Side-chain substitutions in a minibinder against a chagasin domain protein

The target is a proteinase inhibitor I42 chagasin domain-containing protein.

Target sequence: MRLSPPYLLPLGLLWLAGCAHNGGSPTVTLEEDDDCPLQLESRQHLVLTLPSNPSTGYRWQVRESASRVLRSLGPEVYSEAEESGVVGSAGQSTWRFQAVQSGQDSLLLVYQRPWEVGKEPEKVFDCAISVE

Starting binder sequence: QKELKNYILDLLYDKNGNISLVGIYDKKKDKFAHEKLKGKPAEELEKEFEEMTEEEAKKLHEELLKKYQ

This is the structural model for those sequences.
């Protein structure tokens, strides 16, 4: 009777796609921190979309707008959740930017009620932005 | 957003640049009131909010609470 050597554990090659790159597209859509850090080319547009329910008094506040590398293209845009029949149901907030200068900066938003200053935010969105 | 002594005023925009929601927080009562709008022109409402007095904010807050909350 022969003992076979123990099989080595199969090393699954776990490819972690850690960086989002969109060098060919005029517009990059961003919805989660999981796609960060994010690399853009100069002149690309960035569209950030986050869940939002302003009827609760909660708002996303831009703490850091990555202003060394991004330019804002307008204010927050809020859209209702059309497929929900529930009063006060969450919609989406959208911010639009353009990459205007090479470098690195941070896009940091916090989800809080504006009058509850000093409390920990309910949610945080934090994304390192690189522009080439 | 605009902050008055006793109120915080807020506007949200739709994709066409019109106002889709107005919000008013009463700091003393700790009471938030809001109204969802169907795309009101922003320029006039922005000016109204920029020039809004404490008395006007109180009245609007009370109206919104009766209407929606």

Nothing here has been measured, and all structures and outcomes are computed predictions.

1. The binder substitutions Tyr13Phe/Asp30Asn give a variant that ranks lower than the starting design, which remains the incumbent, or best design so far. Binder Tyr13 lies in a loop, resting against target Pro75 and forming a backbone-to-backbone hydrogen bond with target Tyr78. Asp30, in the binder's third strand, only grazes target Trp115. The variant cannot be placed on the target with confidence. Losing a hydroxyl need not break a backbone bond, so the old contacts do not explain the decline.

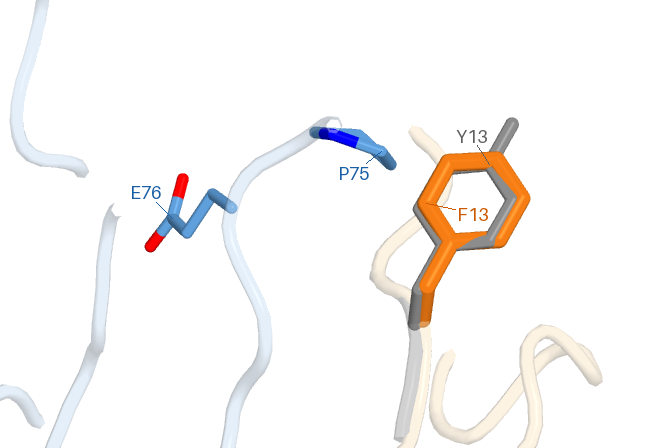
Tyr13Phe beside target Pro75 and Glu76, with the old side chain in gray, the new one in orange and target residues in blue. Dashes in these pictures mark polar contacts in a single prediction; the discussion ignores those that don't recur across predictions.

2. Leu12Arg/Tyr13Ile ranks about level with the incumbent and is not kept. Binder Leu12, also in the loop, nestles among target Pro54, Arg59, Glu76 and Tyr78. Arginine here forms a salt bridge with target Glu76 and a hydrogen bond to the backbone of target Tyr58, but brings its positive charge close to target Arg59. Attraction and repulsion may roughly cancel. Binder Ile13 preserves the tyrosine's contacts, which evidently do not require an aromatic ring.

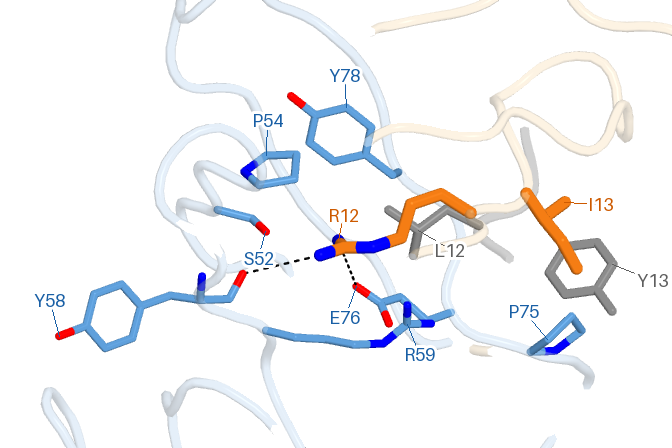
Leu12Arg/Tyr13Ile among target Ser52, Pro54, Tyr58, Arg59, Pro75, Glu76 and Tyr78.

3. Gln1Ser/Tyr25Arg is strongly disfavored by the calculation. In the incumbent, the terminal Gln1 touches target Pro114, and Tyr25 in the second strand lies against target Trp115. No reliable complex emerges for the variant. Replacing a flat ring with a flexible, charged side chain plausibly spoils the packing around the tryptophan, although the shorter residue at position 1 may contribute.

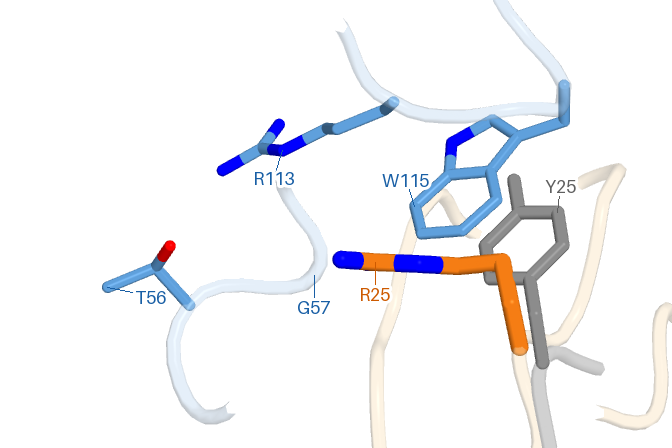
Tyr25Arg with target Thr56, Gly57, Arg113 and Trp115.

4. With Gln1Met/His34Tyr, the design ranks higher and becomes the incumbent. The partners are unchanged: binder position 1 still meets target Pro114, and position 34, in the third strand, still meets target Ser55. Nonpolar methionine may suit the proline ring better than an amide does, while tyrosine offers a broader surface than histidine. Either substitution could account for the gain.

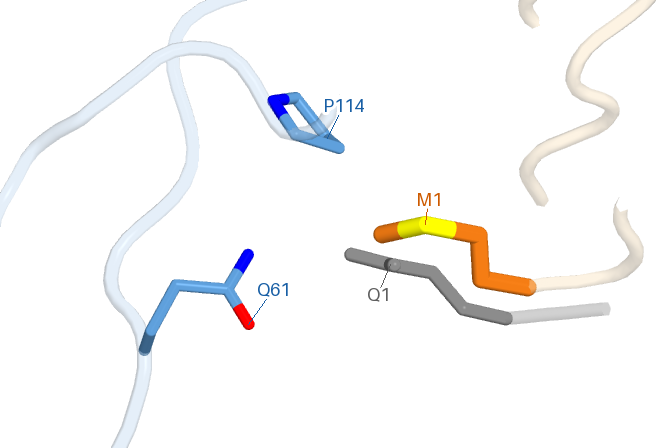
Gln1Met near target Gln61 and Pro114.

5. Leu37Phe/Glu44Lys is more likely to bind, by the model, and both substitutions are carried forward. Position 37 is in a binder loop and position 44 in the first helix, and neither holds a lasting contact with the target before or after. An effect on the binder's own fold or overall charge is possible, but the interface offers no explanation.

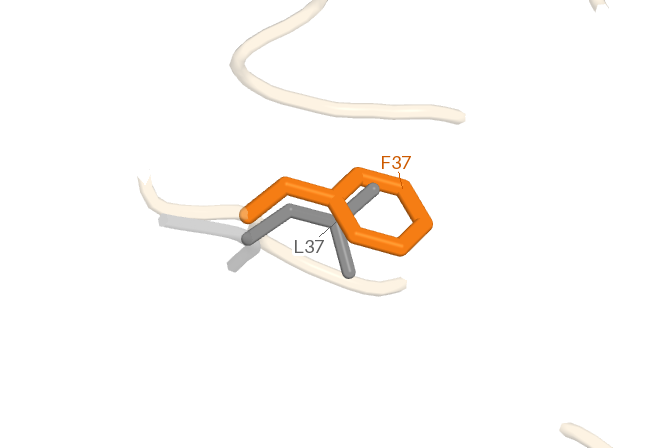
Leu37Phe, with no target residue near enough to be drawn.

6. Tyr13Phe/Ser20Val/Tyr25Phe/Phe32Glu ranks far lower than the incumbent. Binder Phe32, in the third strand, covers target Ser55, Thr56, Gly57 and Trp115, whereas glutamate retains only the tryptophan. Binder Ile8 also loses target Trp115, and binder Tyr34 moves to it from target Ser55. The other substitutions look milder: Phe13 keeps the loop's contacts, Val20 remains marginal, and Phe25 holds the tryptophan while adding target Pro114. Exchanging a broad nonpolar ring for a carboxylate at position 32 is therefore the likeliest cause.

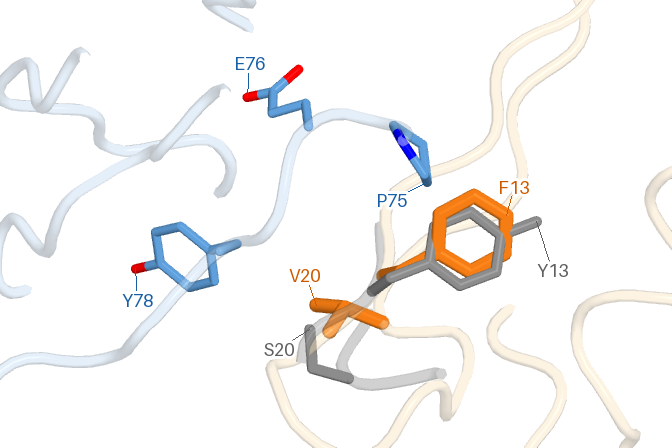
Tyr13Phe/Ser20Val with target Pro75, Glu76 and Tyr78.

7. Tyr13His/Leu45Val/Phe49Met is favored by the calculation and takes over as incumbent. Binder His13 does what tyrosine did, leaning on target Pro75 and pairing its backbone with that of target Tyr78. Positions 45 and 49 belong to the binder's first helix and have no persistent partner on the target. These contacts reveal neither why the variant improves nor which substitution is responsible.

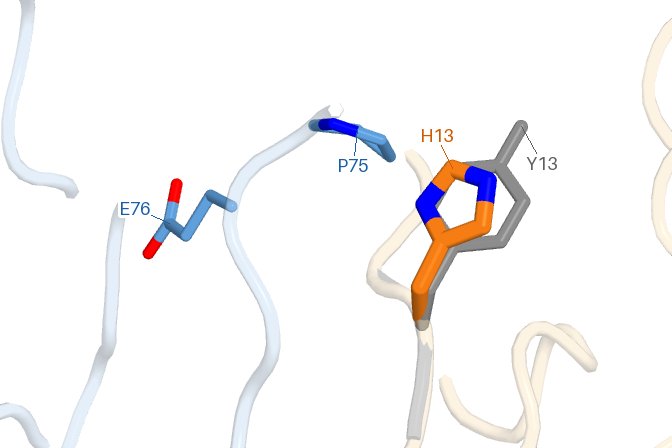
Tyr13His beside target Pro75 and Glu76.

8. Lys15Glu/Pro41Asn/His61Tyr is much less likely to bind, by the model. Binder Lys15, a loop residue, brushes target Val77 and Ser79, while glutamate here brushes only the valine. Position 41 in a loop and position 61 in the second helix stay out of the interface. Binder Phe32 loses its contact with target Thr56, which hints at an indirect disturbance, but such small differences explain little of so large a drop.

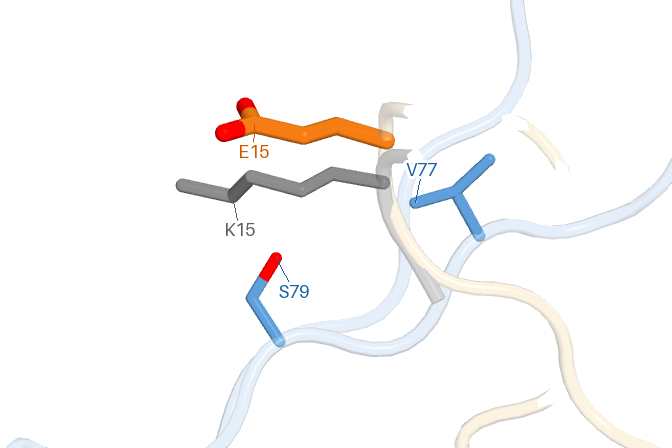
Lys15Glu near target Val77 and Ser79.

9. For Asp10Tyr/Lys36Tyr, the ranking is far lower. The incumbent has salt bridges from Asp10, in its first strand, to target Arg59, and from Lys36, in its third, to target Glu80. Both disappear. Binder Tyr10 instead hydrogen-bonds to the backbone of target Pro54, and binder Tyr36 hydrogen-bonds to target Tyr78 while lying against target Ser55 and Glu80. The new neutral contacts apparently fail to replace the charge pairing, though this variant alone cannot show which bridge matters more.

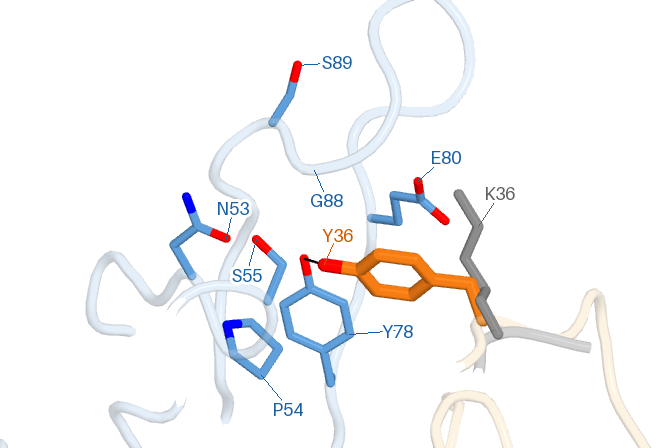
Lys36Tyr among target Asn53, Pro54, Ser55, Tyr78, Glu80, Gly88 and Ser89.

10. Asp14Glu/Leu21Lys/Phe32His/Lys36Ala is heavily disfavored by the calculation. Its position on the target is uncertain, so only the old contacts can guide interpretation. Binder Asp14 is peripheral, but Leu21 in the second strand touches target Pro54 and now carries a charge. Histidine makes the ring at position 32 smaller and more polar, and alanine at 36 cannot pair with target Glu80. Several supports are probably weakened together.

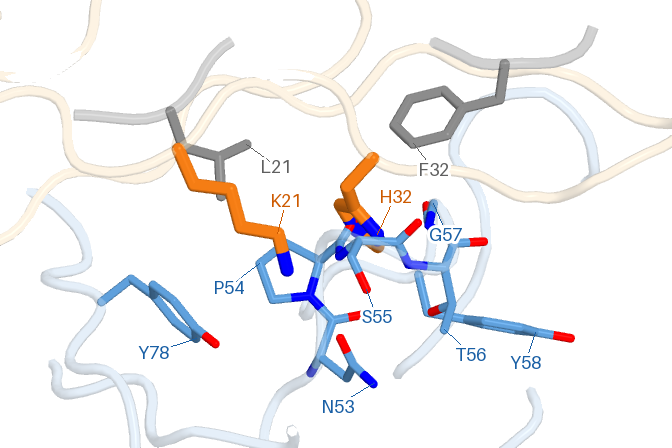
Phe32His/Leu21Lys, laid onto the earlier design's pose, with target Asn53, Pro54, Ser55, Thr56, Gly57, Tyr58 and Tyr78.

11. Met1Phe/Lys15Thr/Tyr25Leu/Lys36Asp ranks far lower, and no dependable binding arrangement is found. Aspartate reverses the charge at binder position 36, so in the incumbent's geometry one acid would face another, target Glu80. Leucine at 25 also removes the aromatic ring beside target Trp115. Both are plausible liabilities, but they cannot be separated from the changes at positions 1 and 15.

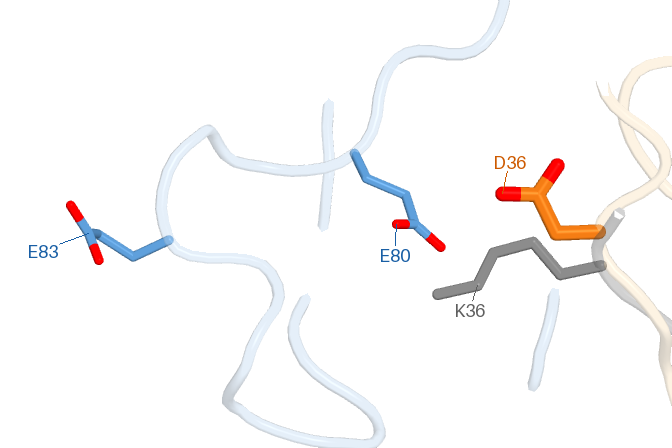
Lys36Asp with target Glu80 and Glu83.

12. Leu12Met/His13Phe/Tyr34Thr/Lys36Asn leaves the design much less likely to bind, by the model. Binder Met12 keeps the leucine's neighbors, and Thr34 still reaches target Ser55. Binder Phe13 retains the backbone bond to target Tyr78 but loses target Pro75. At position 36, asparagine offers target Glu80 a neutral hydrogen bond in place of a salt bridge. Loss of this positive charge is shared with the preceding three variants, making it a leading suspect.

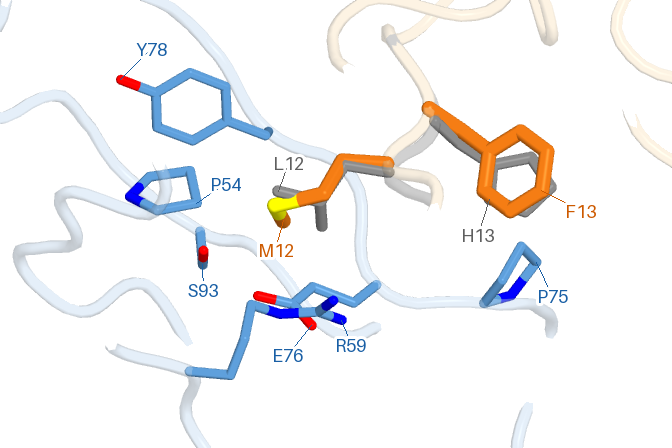
Leu12Met/His13Phe among target Pro54, Arg59, Pro75, Glu76, Tyr78 and Ser93.

13. Pro41Asn/Glu48Ala ranks lower, so the incumbent stands. Neither the binder's loop position 41 nor its helical position 48 engages the target steadily in either design, and the contacts leave the result unexplained. Proline restricts backbone motion, so its removal might loosen the loop. That would also fit variant 8, although Pro41Asn is not isolated in either case.

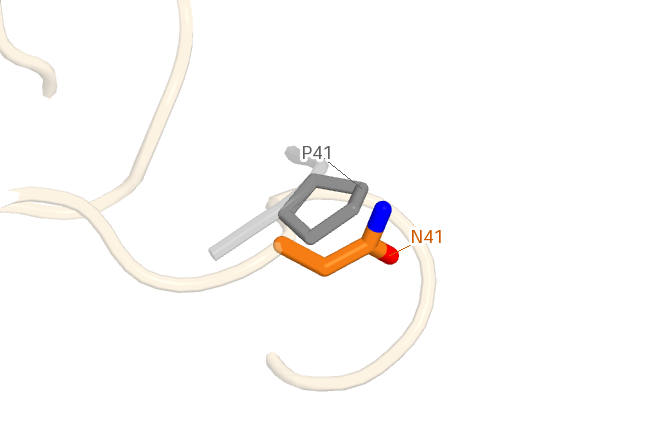
Pro41Asn, with no target residue close enough to appear.

14. Leu11Met/Lys15Glu/Leu21Asn/Glu48Ala ranks higher and is adopted as the incumbent. Binder Glu15 now lies against target Ser79 and hydrogen-bonds to it, where lysine made only glancing contact. Binder Asn21 gives up the leucine's contact with target Pro54, but binder Tyr34 picks up that proline. Position 11 still only skims target Arg59. A carboxylate is a good acceptor for serine, so the new bond may help. However, Lys15Glu forms no such bond in variant 8, and any benefit seems to depend on the accompanying residues.

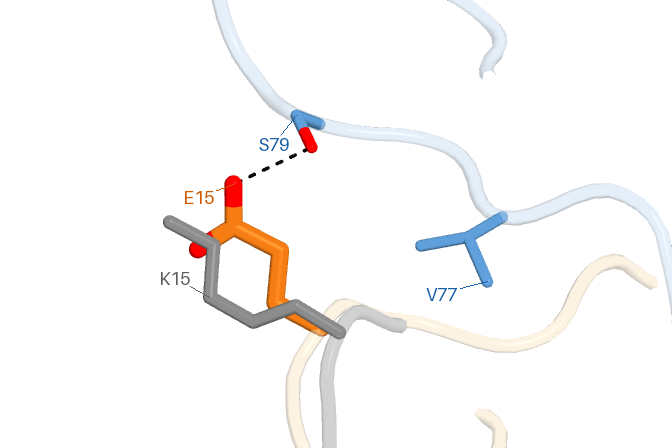
Lys15Glu alongside target Val77 and Ser79.

15. Met11Leu/Leu12Phe/Phe32Ala is strongly disfavored by the calculation. The model cannot settle on a complex. Alanine removes the binder ring that spans target Ser55 through Gly57 and Trp115, while phenylalanine at 12 may crowd the space that leucine fills between target Pro54 and Tyr78. The return to Leu11, present in earlier incumbents, is a less likely cause.

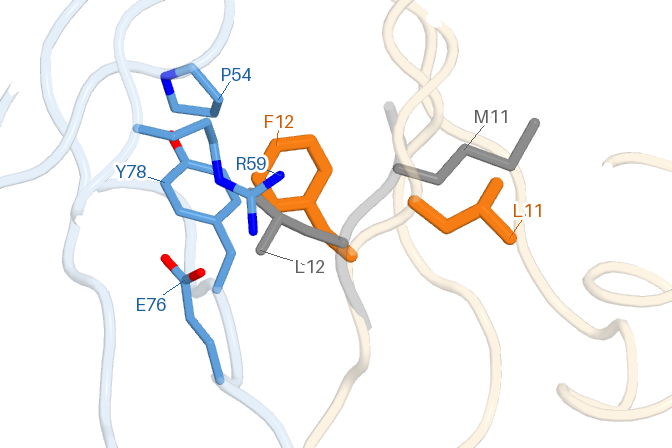
Leu12Phe/Met11Leu with target Pro54, Arg59, Glu76 and Tyr78.

16. Ile8Met/Asp10Tyr leaves the ranking essentially unchanged, and the incumbent is retained. In the binder's first strand, Met8 keeps target Trp115 and extends to target Pro114. Binder Tyr10 loses the salt bridge to target Arg59 but still lies against that residue, and it hydrogen-bonds to the backbone of target Pro54 and Gly57. These additions may compensate for the bridge. Since Asp10Tyr is tolerated here, the drop in variant 9 points more toward Lys36Tyr.

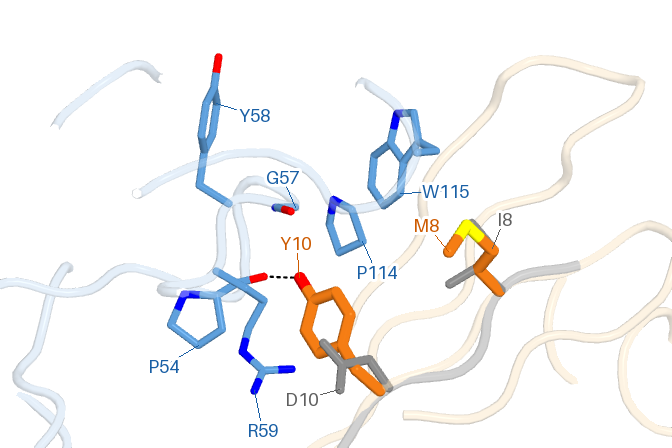
Asp10Tyr/Ile8Met among target Pro54, Gly57, Tyr58, Arg59, Pro114 and Trp115.

17. With Met1Arg/His13Arg/Asp14His/Phe32Trp, the design is far less likely to bind, by the model. The binder shifts on the target. Its Trp32 meets target Pro114 and Trp115 but leaves the stretch from Ser55 to Gly57, and its Ile8 and Tyr25 both lose the target tryptophan. The new arginines at 1 and 13 give up target Pro114 and Pro75, respectively. Tryptophan may be too bulky for the phenylalanine's place, although the other substitutions could also drive the movement.

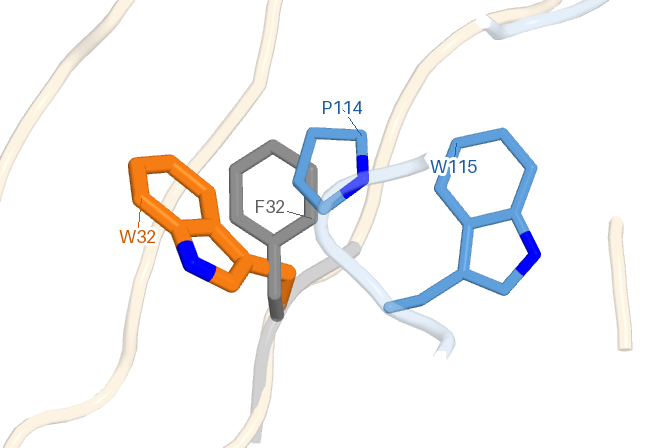
Phe32Trp beside target Pro114 and Trp115, with the old binder laid onto the new pose.

18. Met1Gln/Glu15Lys/Tyr34His, which restores three starting residues, ranks lower. Binder Gln1 no longer holds target Pro114, and Lys15 rests on target Val77 instead of bonding to target Ser79. Binder His34 keeps the tyrosine's partners, but the salt bridge from binder Lys36 to target Glu80 is lost. The result agrees with the gains in variants 4 and 14, and shows that a contact can vanish even when its own residue is unchanged.

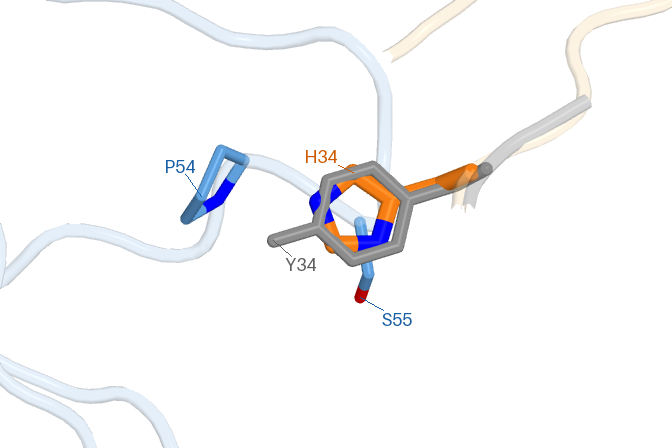
Tyr34His near target Pro54 and Ser55.

19. Met1Phe/Lys36Thr is disfavored by the calculation by a wide margin. Binder Phe1 maintains the contact with target Pro114, while Thr36 exchanges the salt bridge with target Glu80 for a hydrogen bond. Elsewhere, binder Leu12 loses target Glu76, and binder Glu15 parts from target Ser79. As with asparagine in variant 12, a short neutral donor seems a poor replacement for lysine, though a cost from Phe1 cannot be excluded.

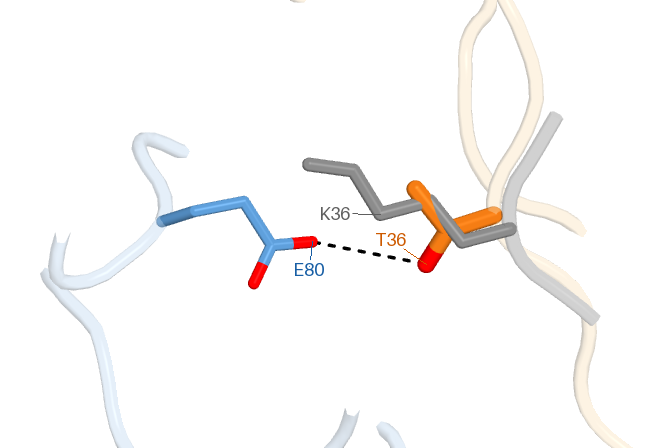
Lys36Thr beside target Glu80.

The best design overall is variant 14, which also carries the substitutions of variants 4, 5 and 7. It ranks far higher than the starting design, and its interface is predicted with confidence.

Final binder sequence: MKELKNYILDMLHDENGNISNVGIYDKKKDKFAYEKFKGKPAEKVEKAMEEMTEEEAKKLHEELLKKYQ

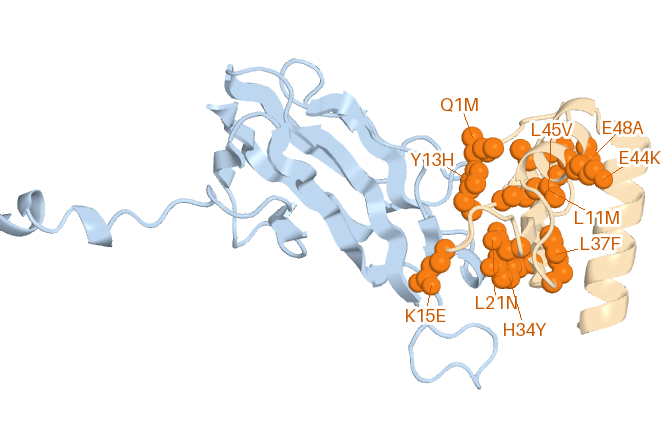
The whole final complex, with the target in pale blue, the binder in pale orange and side chains that differ from the start as orange spheres.

The predictions favor a binder with phenylalanine at position 32, covering target Ser55 through Gly57 and Trp115, and lysine at 36, paired with target Glu80. Every variant that replaces either ranks far lower, as does every one that replaces binder Tyr25 beside the target tryptophan. These substitutions always come with others, so each position's importance is inferred from the recurring pattern.

Around this core, the favored design places nonpolar side chains at binder position 1 against target Pro114, at 8 against target Trp115, and at 12 between target Pro54 and Tyr78. Tyrosine at 34 covers target Pro54 and Ser55, and glutamate at 15 can bond to target Ser79. Position 13 contributes a backbone bond to target Tyr78 and accommodates histidine, tyrosine or isoleucine. Binder Asp10 pairs with target Arg59, although that bridge appears replaceable when other contacts compensate.

The predictions argue against a neutral or acidic residue at binder position 36, a small, polar or oversized one at 32, and the loss of tyrosine at 25. More tentatively, they argue against phenylalanine at 13 and against removing the loop proline at 41.